Biochemist: The target is a bacterial DUF7832 domain-containing protein: MAIDRIDWHSGAENFPADLPLEAGGTHIGMFIAWVINNNLEGVLHQTDSPESVGKVKSRQMTGTEFLIKECDEKFWEDDLNPEGFEFAKHYYESNAYYGDYEAALVTTEPTLYHVQDTWENYNKLSPYIDFAFKKWRKAKSKRWWQFW

The starting nanobody, numbered sequentially along its chain like the target, is: EVQLVESGGGVVQPGRSLRLSCAASGFIFRYSAMHWVRQAPGKGLEWIGNIDKKGNTKYNPSLKSLVTISRDDSTNTLYLQMNSLRAEDTAIYYCARPPPGAIVGEGDIEYLQYWGKGTLVTVSS

Co-folded model of the target and the binder:
Amino acid sequence: MAIDRIDWHSGAENFPADLPLEAGGTHIGMFIAWVINNNLEGVLHQTDSPESVGKVKSRQMTGTEFLIKECDEKFWEDDLNPEGFEFAKHYYESNAYYGDYEAALVTTEPTLYHVQDTWENYNKLSPYIDFAFKKWRKAKSKRWWQFW
Amino acid sequence: EVQLVESGGGVVQPGRSLRLSCAASGFIFRYSAMHWVRQAPGKGLEWIGNIDKKGNTKYNPSLKSLVTISRDDSTNTLYLQMNSLRAEDTAIYYCARPPPGAIVGEGDIEYLQYWGKGTLVTVSS
């Protein structure tokens, strides 16, 4: 099942008519960039898209460009490895990511779609995701250990 | 895991009122817009309306005088108040969650990401 899709946003009632359709994917792409930078991308991308994975890591390609080029504008479970998907269920699908995205980047803009797809903005956001991931991973390891 | 559970359905006489509830869990409810949709027997899905995270509502124009949507962020609960019920209001009533930050319009209910299992309302003498 899709975790998120550009067209869910570009087709939304509140999508600004003056923005290009790919602006519906900036928040998705920034999460994907973080995923790739933390080696949580799925095996599909490691085997079929290694050049694009490398370009995201070297900041030659944004996560939004990766989403469009390699993911057909849809963010799927299979775009993540198992740990990455479990984290996305916890953080992305719960809307905790949206809250952090809004706090980090949607301070003066009319909508989240007005946020520019830049590595400067990624740098403002990624510490929030880092913190959430570290917190989740610590809590997850305690639960795992309890079964032994 | 995201869960939406509707309740409050049942058999009700024409002209009466009914309030449906939708209990939300597994996500930060206050960050999300929420929707009500219904499906009458043998009919397609009909959008009832939505409420955004700030409490602003929009309604299907054909139902506007009949329904009120509200939310309680402290209990993670969405409500649908229906008044002056008619036999044609017999349907399964669903609550649904759109993608974060999006307001899904009447024509785009296919973009609603998560759905409850629904609650049946039967308006019958």
């Amino acid at each position: 099942m899709a975790i998120d899709r550009i067209d869910w946003h570009s087709g939304a009632e509140n999508f600004p008519a003056d923005l290009p359709l790919e602006a519906g994917g900036t928040h998705i792409g920034m999460f994907i960039a973080w995923v790739i930078n933390n080696n949580l991308e799925g095996v599909l991308h490691q085997t079929d898209s290694p050049e694009s994975v490398g370009k995201v890591k070297s900041r030659q390609m944004t996560g939004t460009e990766f989403l469009i080029k390699e993911c057909d504008e849809k963010f799927w479970e299979d775009d993540l490895n198992p740990e990455g998907f479990e984290f996305a269920k916890h953080y992305y699908e719960s809307n905790a990511y949206y809250g952090d995205y809004e706090a980090a980047l949607v301070t003066t803009e009319p909508t989240l779609y007005h946020v520019q797809d830049t590595w400067e903005n990624y740098n403002k956001l990624s510490p929030y995701i880092d913190f959430a991931f570290k917190k989740w991973r610590k809590a997850k390891s305690k639960r795992w250990w309890q079964f032994w | 895991e995201v869960q939406l559970v509707e309740s409050g359905g049942g058999v009700v006489q024409p002209g009466r009122s009914l309030r449906l509830s939708c209990a939300a869990s597994g996500f930060i409810f206050r960050y999300s817009a929420m929707h009500w949709v219904r499906q009458a027997p043998g009919k397609g899905l009909e959008w009832i309306g939505n409420i955004d995270k700030k409490g602003n509502t929009k309604y299907n124009p054909s139902l506007k005088s009949l329904v009120t949507i509200s939310r309680d962020d402290s209990t993670n609960t969405l409500y649908l108040q229906m008044n002056s019920l008619r036999a044609e209001d017999t349907a399964i009533y669903y609550c649904a969650r759109p993608p974060p930050g999006a307001i899904v319009g009447e024509g785009d209910i296919e973009y609603l990401q998560y759905w409850g299992k629904g609650t049946l309302v039967t308006v019958s003498s």

Structural biologist: Every structure and outcome here is a prediction, with no measured affinity behind it.

Biochemist: What does Glu106Pro do in the binder's CDR3, where the glutamate has no lasting contact with the target?

Structural biologist: It outperforms the starting nanobody in silico and becomes the working design. The proline only grazes target Glu13, so the gain may come from stiffening the loop or removing a negative charge near that glutamate.

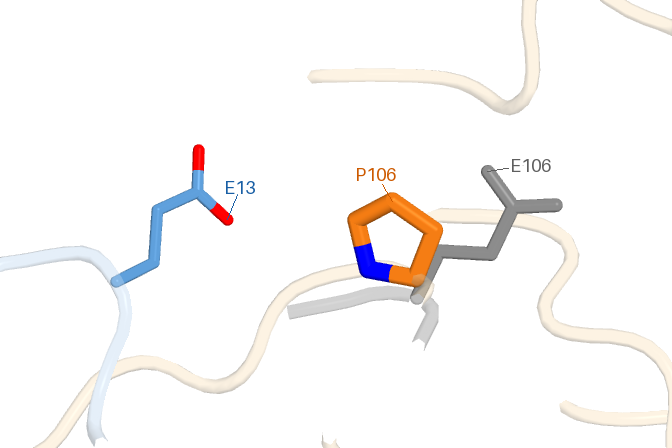
Glu106Pro beside target Glu13, with the old side chain gray, the new one orange and target residues blue. In every panel, a dashed line is a polar contact in that particular model; the description keeps to bonds found in a majority of the models.

Biochemist: Gly101 in CDR3 hydrogen-bonds through its backbone to target Asn14. How does Gly101Lys fare?

Structural biologist: It is predicted to destabilize the complex severely, so glycine stays. The binder can no longer be placed reliably. Perhaps there is no room for a long side chain, or the loop needs glycine's backbone flexibility.

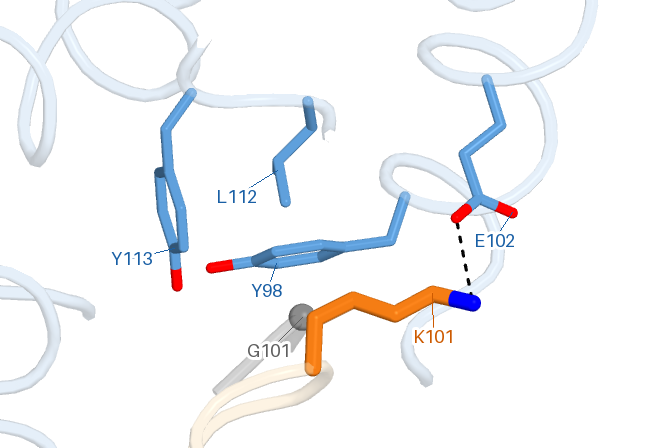
Gly101Lys with target Tyr98, Glu102, Leu112 and Tyr113.

Biochemist: In CDR2, Lys53 hydrogen-bonds to target Tyr98 and forms a salt bridge with target Glu102. What about Lys53Phe?

Structural biologist: That design is far inferior by the score, and its binding geometry is uncertain. Phenylalanine offers neither a positive charge nor a side-chain hydrogen-bond donor, which probably leaves both partners unsatisfied.

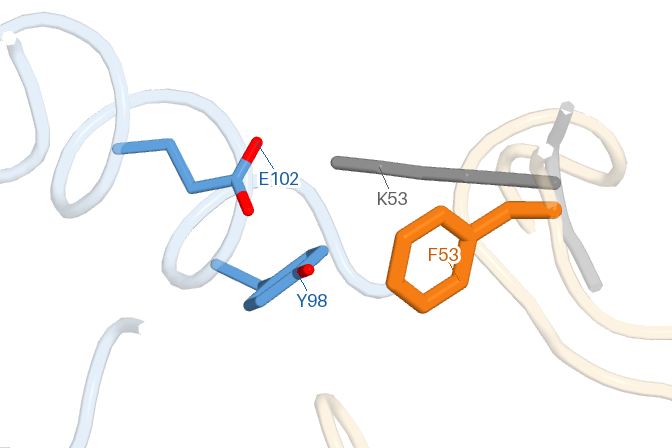
Lys53Phe with target Tyr98 and Glu102.

Biochemist: And Ser32Phe in CDR1, where the serine just brushes target Asn95?

Structural biologist: It underperforms badly in silico, yielding no dependable model of the complex. A residue with little contact can still sit in a tight space, and the ring may crowd the target or the binder's own loops.

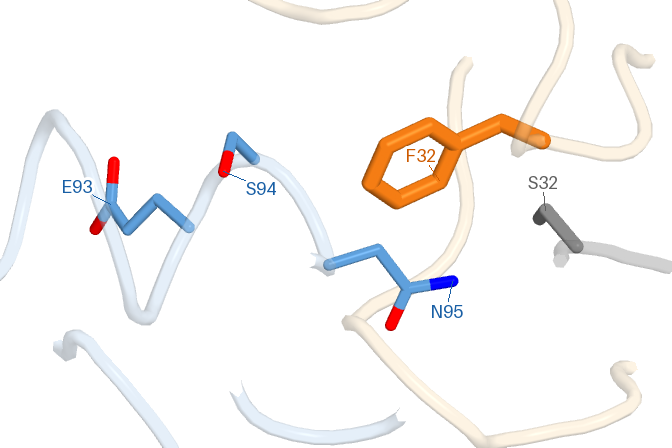
Ser32Phe with target Glu93, Ser94 and Asn95.

Biochemist: Ile103 in CDR3 makes backbone hydrogen bonds to target Glu13 and Asn14, and rests against the latter. What happens with Ile103Leu?

Structural biologist: Predicted binding is essentially unchanged, and the working design keeps isoleucine. Leucine preserves those contacts, and the backbone of binder Gly101 gains a hydrogen bond to target Tyr113. A similarly sized aliphatic side chain seems to serve equally well.

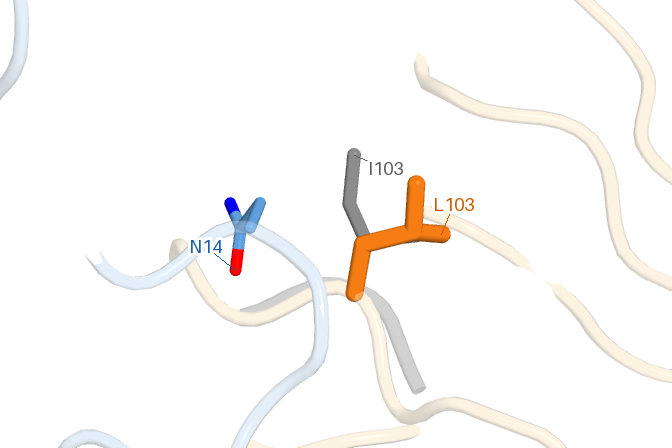
Ile103Leu with target Asn14.

Biochemist: What if that same isoleucine, lying against target Asn14, undergoes Ile103His?

Structural biologist: The substitution is predicted to impair binding greatly, with no trustworthy arrangement to inspect. Although the hydrogen bonds here belong to the backbone, a flat ring may fit too poorly to hold that backbone in position.

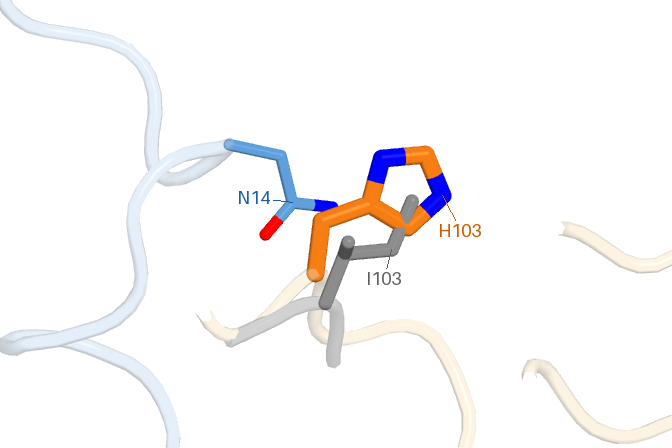
Ile103His with target Asn14.

Biochemist: Tyr31 in CDR1 lies across target Asn95, Tyr98 and Gly99. How does Tyr31Trp compare?

Structural biologist: It is inferior to the working design by the score. Tryptophan keeps target Asn95 and Gly99 but trades Tyr98 for Ala96, suggesting that the larger ring sits differently and suits this patch less well.

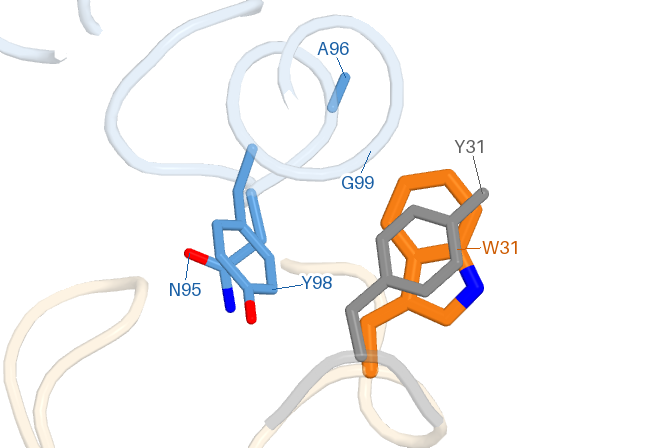
Tyr31Trp with target Asn95, Ala96, Tyr98 and Gly99.

Biochemist: Back at binder Ile103, with its bonds to target Glu13 and Asn14, what does Ile103Phe give?

Structural biologist: A large predicted destabilization, with no clear placement of the binder. Since leucine is tolerated and both rings fare badly, aliphatic shape probably matters more here than hydrophobicity alone.

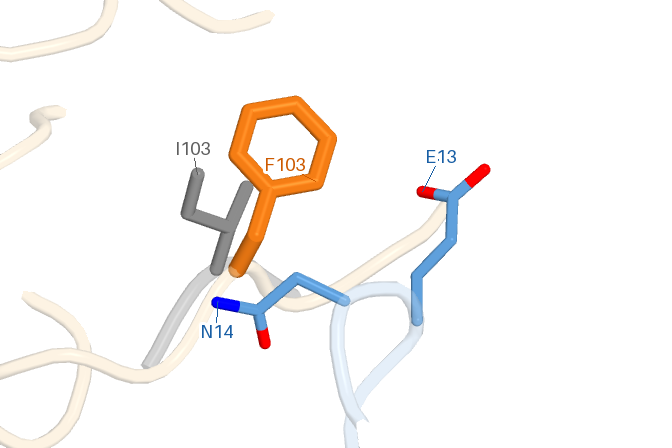
Ile103Phe with target Glu13 and Asn14.

Biochemist: Lys58 in CDR2 leans on target Glu13 and forms a salt bridge with it. What follows from Lys58His?

Structural biologist: The design underperforms in silico. Histidine makes no persistent target contact, although binder Pro100 picks up target Asn95. Being shorter and mostly uncharged, histidine presumably cannot replace the ion pair.

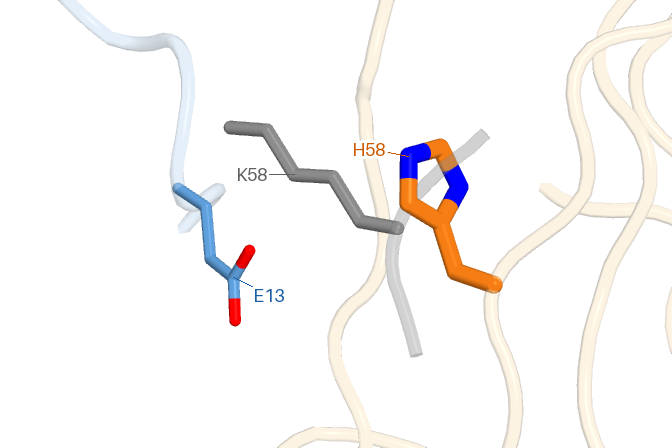
Lys58His with target Glu13.

Biochemist: How about Tyr114Leu? In the working design, this CDR3 tyrosine makes only faint contact with target Glu93.

Structural biologist: Binding is predicted to be sharply impaired, and the model settles on no convincing complex. So light a contact hardly explains that. The tyrosine does hydrogen-bond to target Glu93 in the starting design, and its ring may also support the loop.

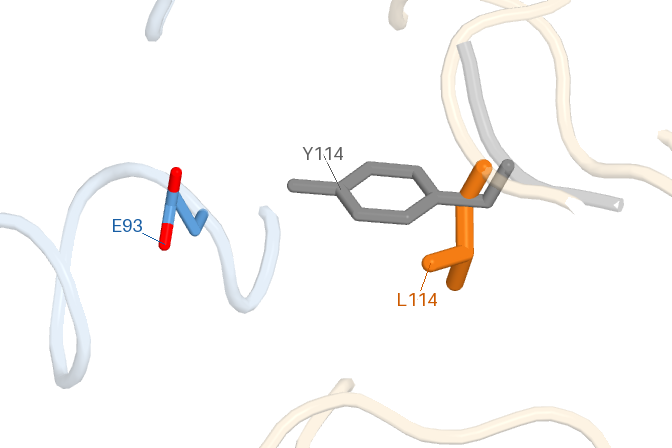
Tyr114Leu with target Glu93.

Biochemist: Arg97 in CDR3 hydrogen-bonds to the backbone of target Glu93. What is the effect of Arg97Gly?

Structural biologist: By the score it is far inferior, and the binder's position becomes doubtful. Glycine removes the side chain that reaches the target and may also loosen the base of CDR3.

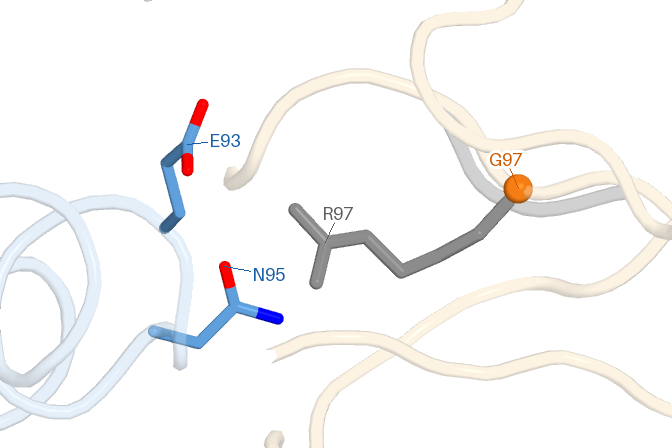
Arg97Gly with target Glu93 and Asn95.

Biochemist: Ile28 in CDR1 pairs backbone to backbone with target Ser94 and nestles against target Ala96. What about Ile28Asp?

Structural biologist: It is predicted to destabilize the complex. The backbone bond survives, but the Ala96 contact goes. Binder Tyr31 also loses target Asn95, and binder Lys53 its hydrogen bond to target Tyr98. A carboxylate is likely a poor partner for alanine's methyl group.

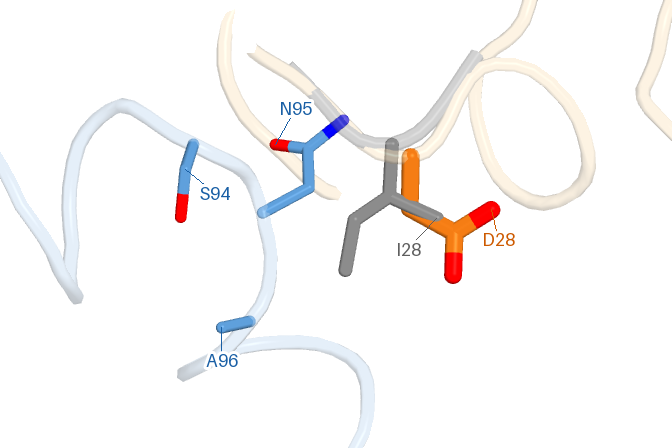
Ile28Asp with target Ser94, Asn95 and Ala96.

Biochemist: And Tyr31Asn, replacing the binder ring that covers target Asn95, Tyr98 and Gly99?

Structural biologist: In silico, it underperforms. Asparagine holds no consistent contact, and the bond from binder Lys53 to target Tyr98 disappears. The small polar side chain apparently cannot span the surface that tyrosine does.

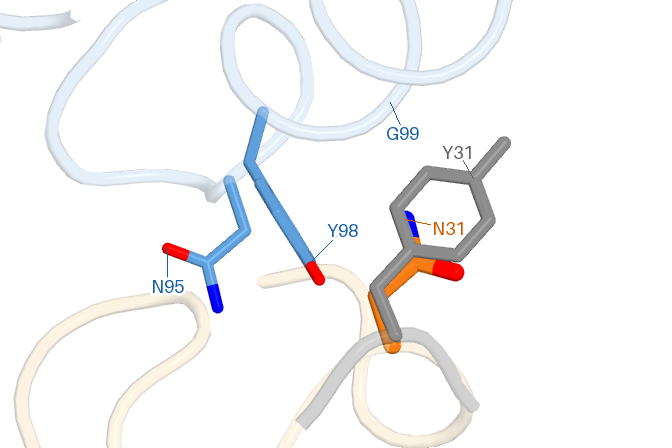
Tyr31Asn with target Asn95, Tyr98 and Gly99.

Biochemist: Asp108 in CDR3 only skims target Gly11. What does Asp108Asn do?

Structural biologist: It is predicted to improve binding greatly, and joins Glu106Pro in the working design. Asparagine hydrogen-bonds to the backbone of target Gly11. Its amide can donate to a carbonyl, as a charged aspartate cannot, and shedding a negative charge near this acidic stretch may help too.

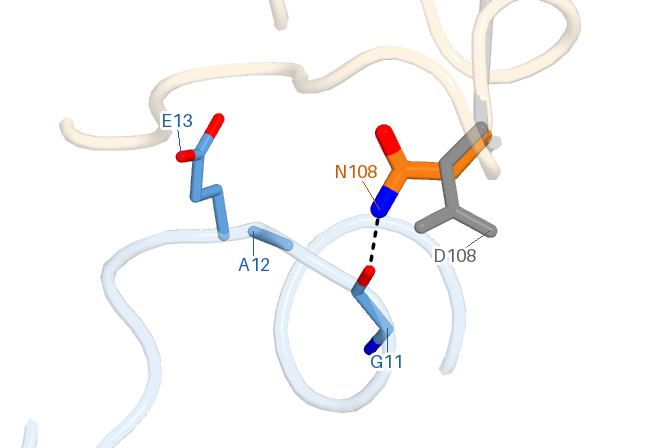
Asp108Asn with target Gly11, Ala12 and Glu13.

Biochemist: In this working design, binder Tyr31 still meets target Asn95, Tyr98 and Gly99. How does Tyr31Gly fare?

Structural biologist: It is inferior by the score, so tyrosine remains. Glycine makes no stable contact, binder Lys53 loses its bonds to target Tyr98 and Glu102, and binder Lys58 loses its salt bridge. New contacts from binder Pro100 to target Asn95 and binder Ile103 to target Glu13 do not compensate. The tyrosine may help seat CDR2 as well.

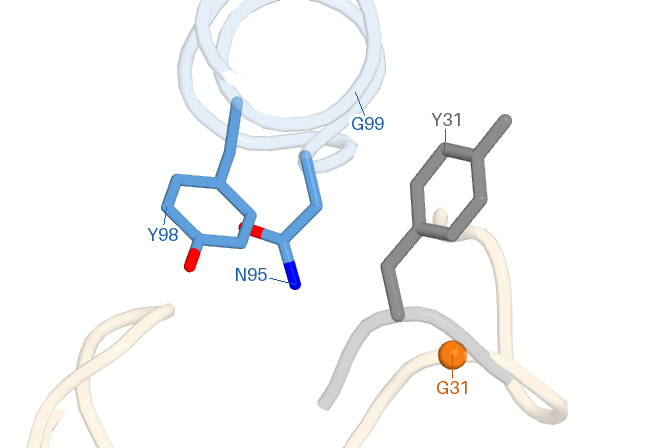
Tyr31Gly with target Asn95, Tyr98 and Gly99.

Biochemist: What about Val104Ile in CDR3, where valine has a glancing contact with target Glu13?

Structural biologist: This substitution is predicted to stabilize the complex and is carried forward. Isoleucine settles against target Ala12, while binder Gly105 loses a backbone hydrogen bond to target Glu13. The added nonpolar contact plausibly outweighs that loss.

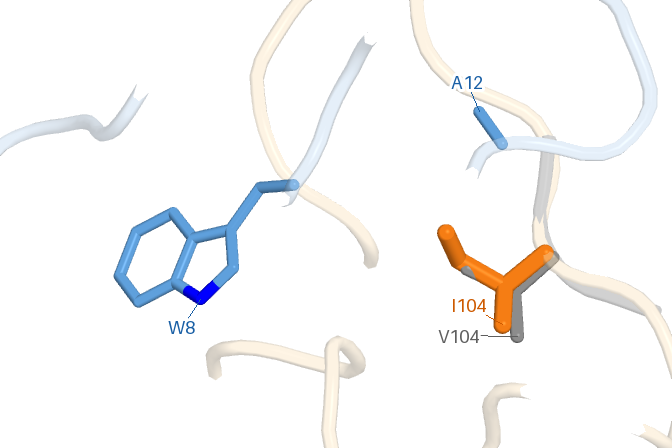
Val104Ile with target Trp8 and Ala12.

Biochemist: Pro100 in CDR3 sits against target Tyr92 and Tyr98. What comes of Pro100Phe?

Structural biologist: It is about level by the score, so proline stays. Phenylalanine keeps both tyrosines and reaches target His9, His27, Tyr97, Tyr101 and Leu112. Elsewhere, binder Val2 and Tyr31 gain contacts, binder Ile28 shifts from target Ala96 to Asn95, and binder Tyr114 loses its hydrogen bond to target Glu93. Those rearrangements may offset the extra packing, though the contacts alone do not settle it.

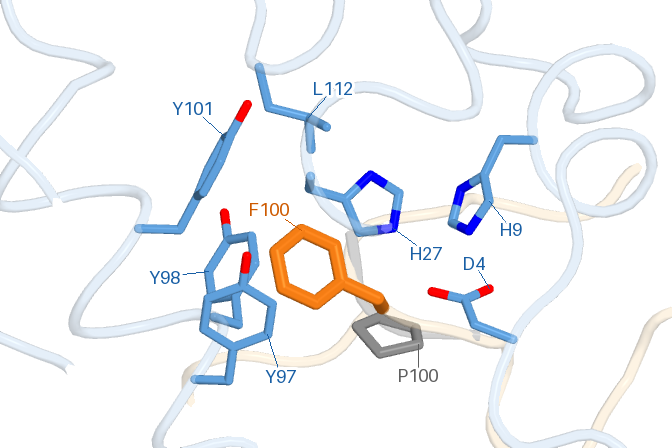
Pro100Phe with target Asp4, His9, His27, Tyr97, Tyr98, Tyr101 and Leu112.

Biochemist: Tyr111 in CDR3 lies against target Asp7, Trp8 and Gly11. What does Tyr111Glu do?

Structural biologist: It underperforms by a wide margin in silico. Glutamate still touches target Trp8 but brings its negative charge close to Asp7. Other contacts reshuffle, with some gained and the bond from binder Lys53 to target Tyr98 among those lost. Repulsion and the missing ring are the likely causes.

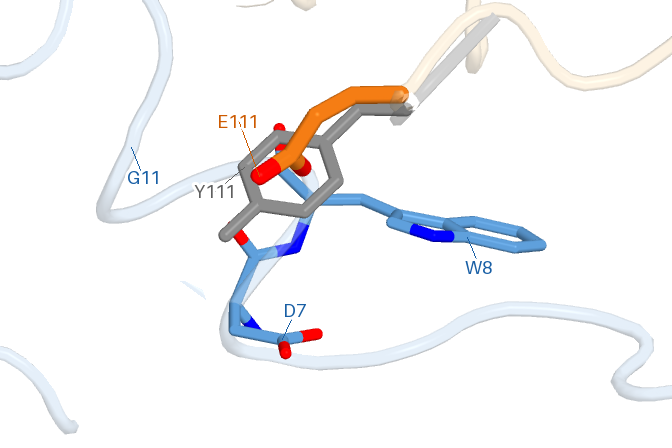
Tyr111Glu with target Asp7, Trp8 and Gly11.

Biochemist: Which design comes out best overall?

Structural biologist: Glu106Pro + Asp108Asn + Val104Ile, which is far superior to the start by the score and has a confidently modelled interface. Its sequence is: EVQLVESGGGVVQPGRSLRLSCAASGFIFRYSAMHWVRQAPGKGLEWIGNIDKKGNTKYNPSLKSLVTISRDDSTNTLYLQMNSLRAEDTAIYYCARPPPGAIIGPGNIEYLQYWGKGTLVTVSS

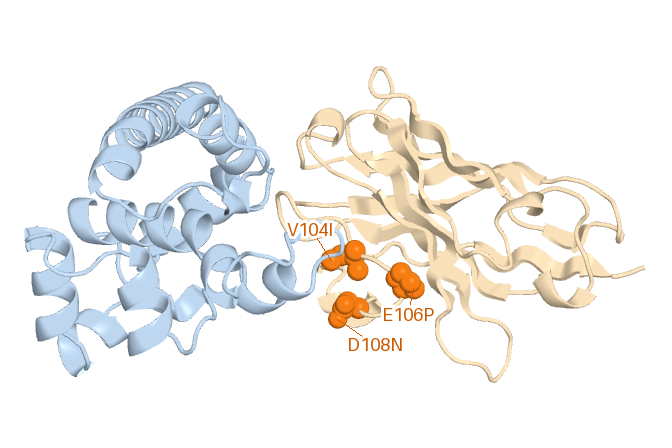
The final complex, with the target pale blue, the binder pale orange and the side chains of binder Ile104, Pro106 and Asn108 as orange spheres.

Biochemist: So what does this target want from a binder?

Structural biologist: The predictions favor lysines at binder positions 53 and 58, facing target Glu102 and Glu13, with binder Arg97 and Tyr114 engaging target Glu93. They favor tyrosine at 31 over target Asn95 and Gly99, tyrosine at 111 against target Trp8, and aliphatic side chains at 28, 103 and 104 against target Ala96, Asn14 and Ala12. The gains all come at CDR3 positions that initially make little contact: a slightly larger nonpolar side chain at 104, proline at 106 and a neutral hydrogen-bond donor at 108.

They disfavor bulk at binder positions 32 and 101, rings at 103, acidic side chains at 28, 106, 108 and 111, and either enlarging or shrinking binder Tyr31. Position 100 accepts proline or phenylalanine, a reminder that more contact need not mean better predicted binding.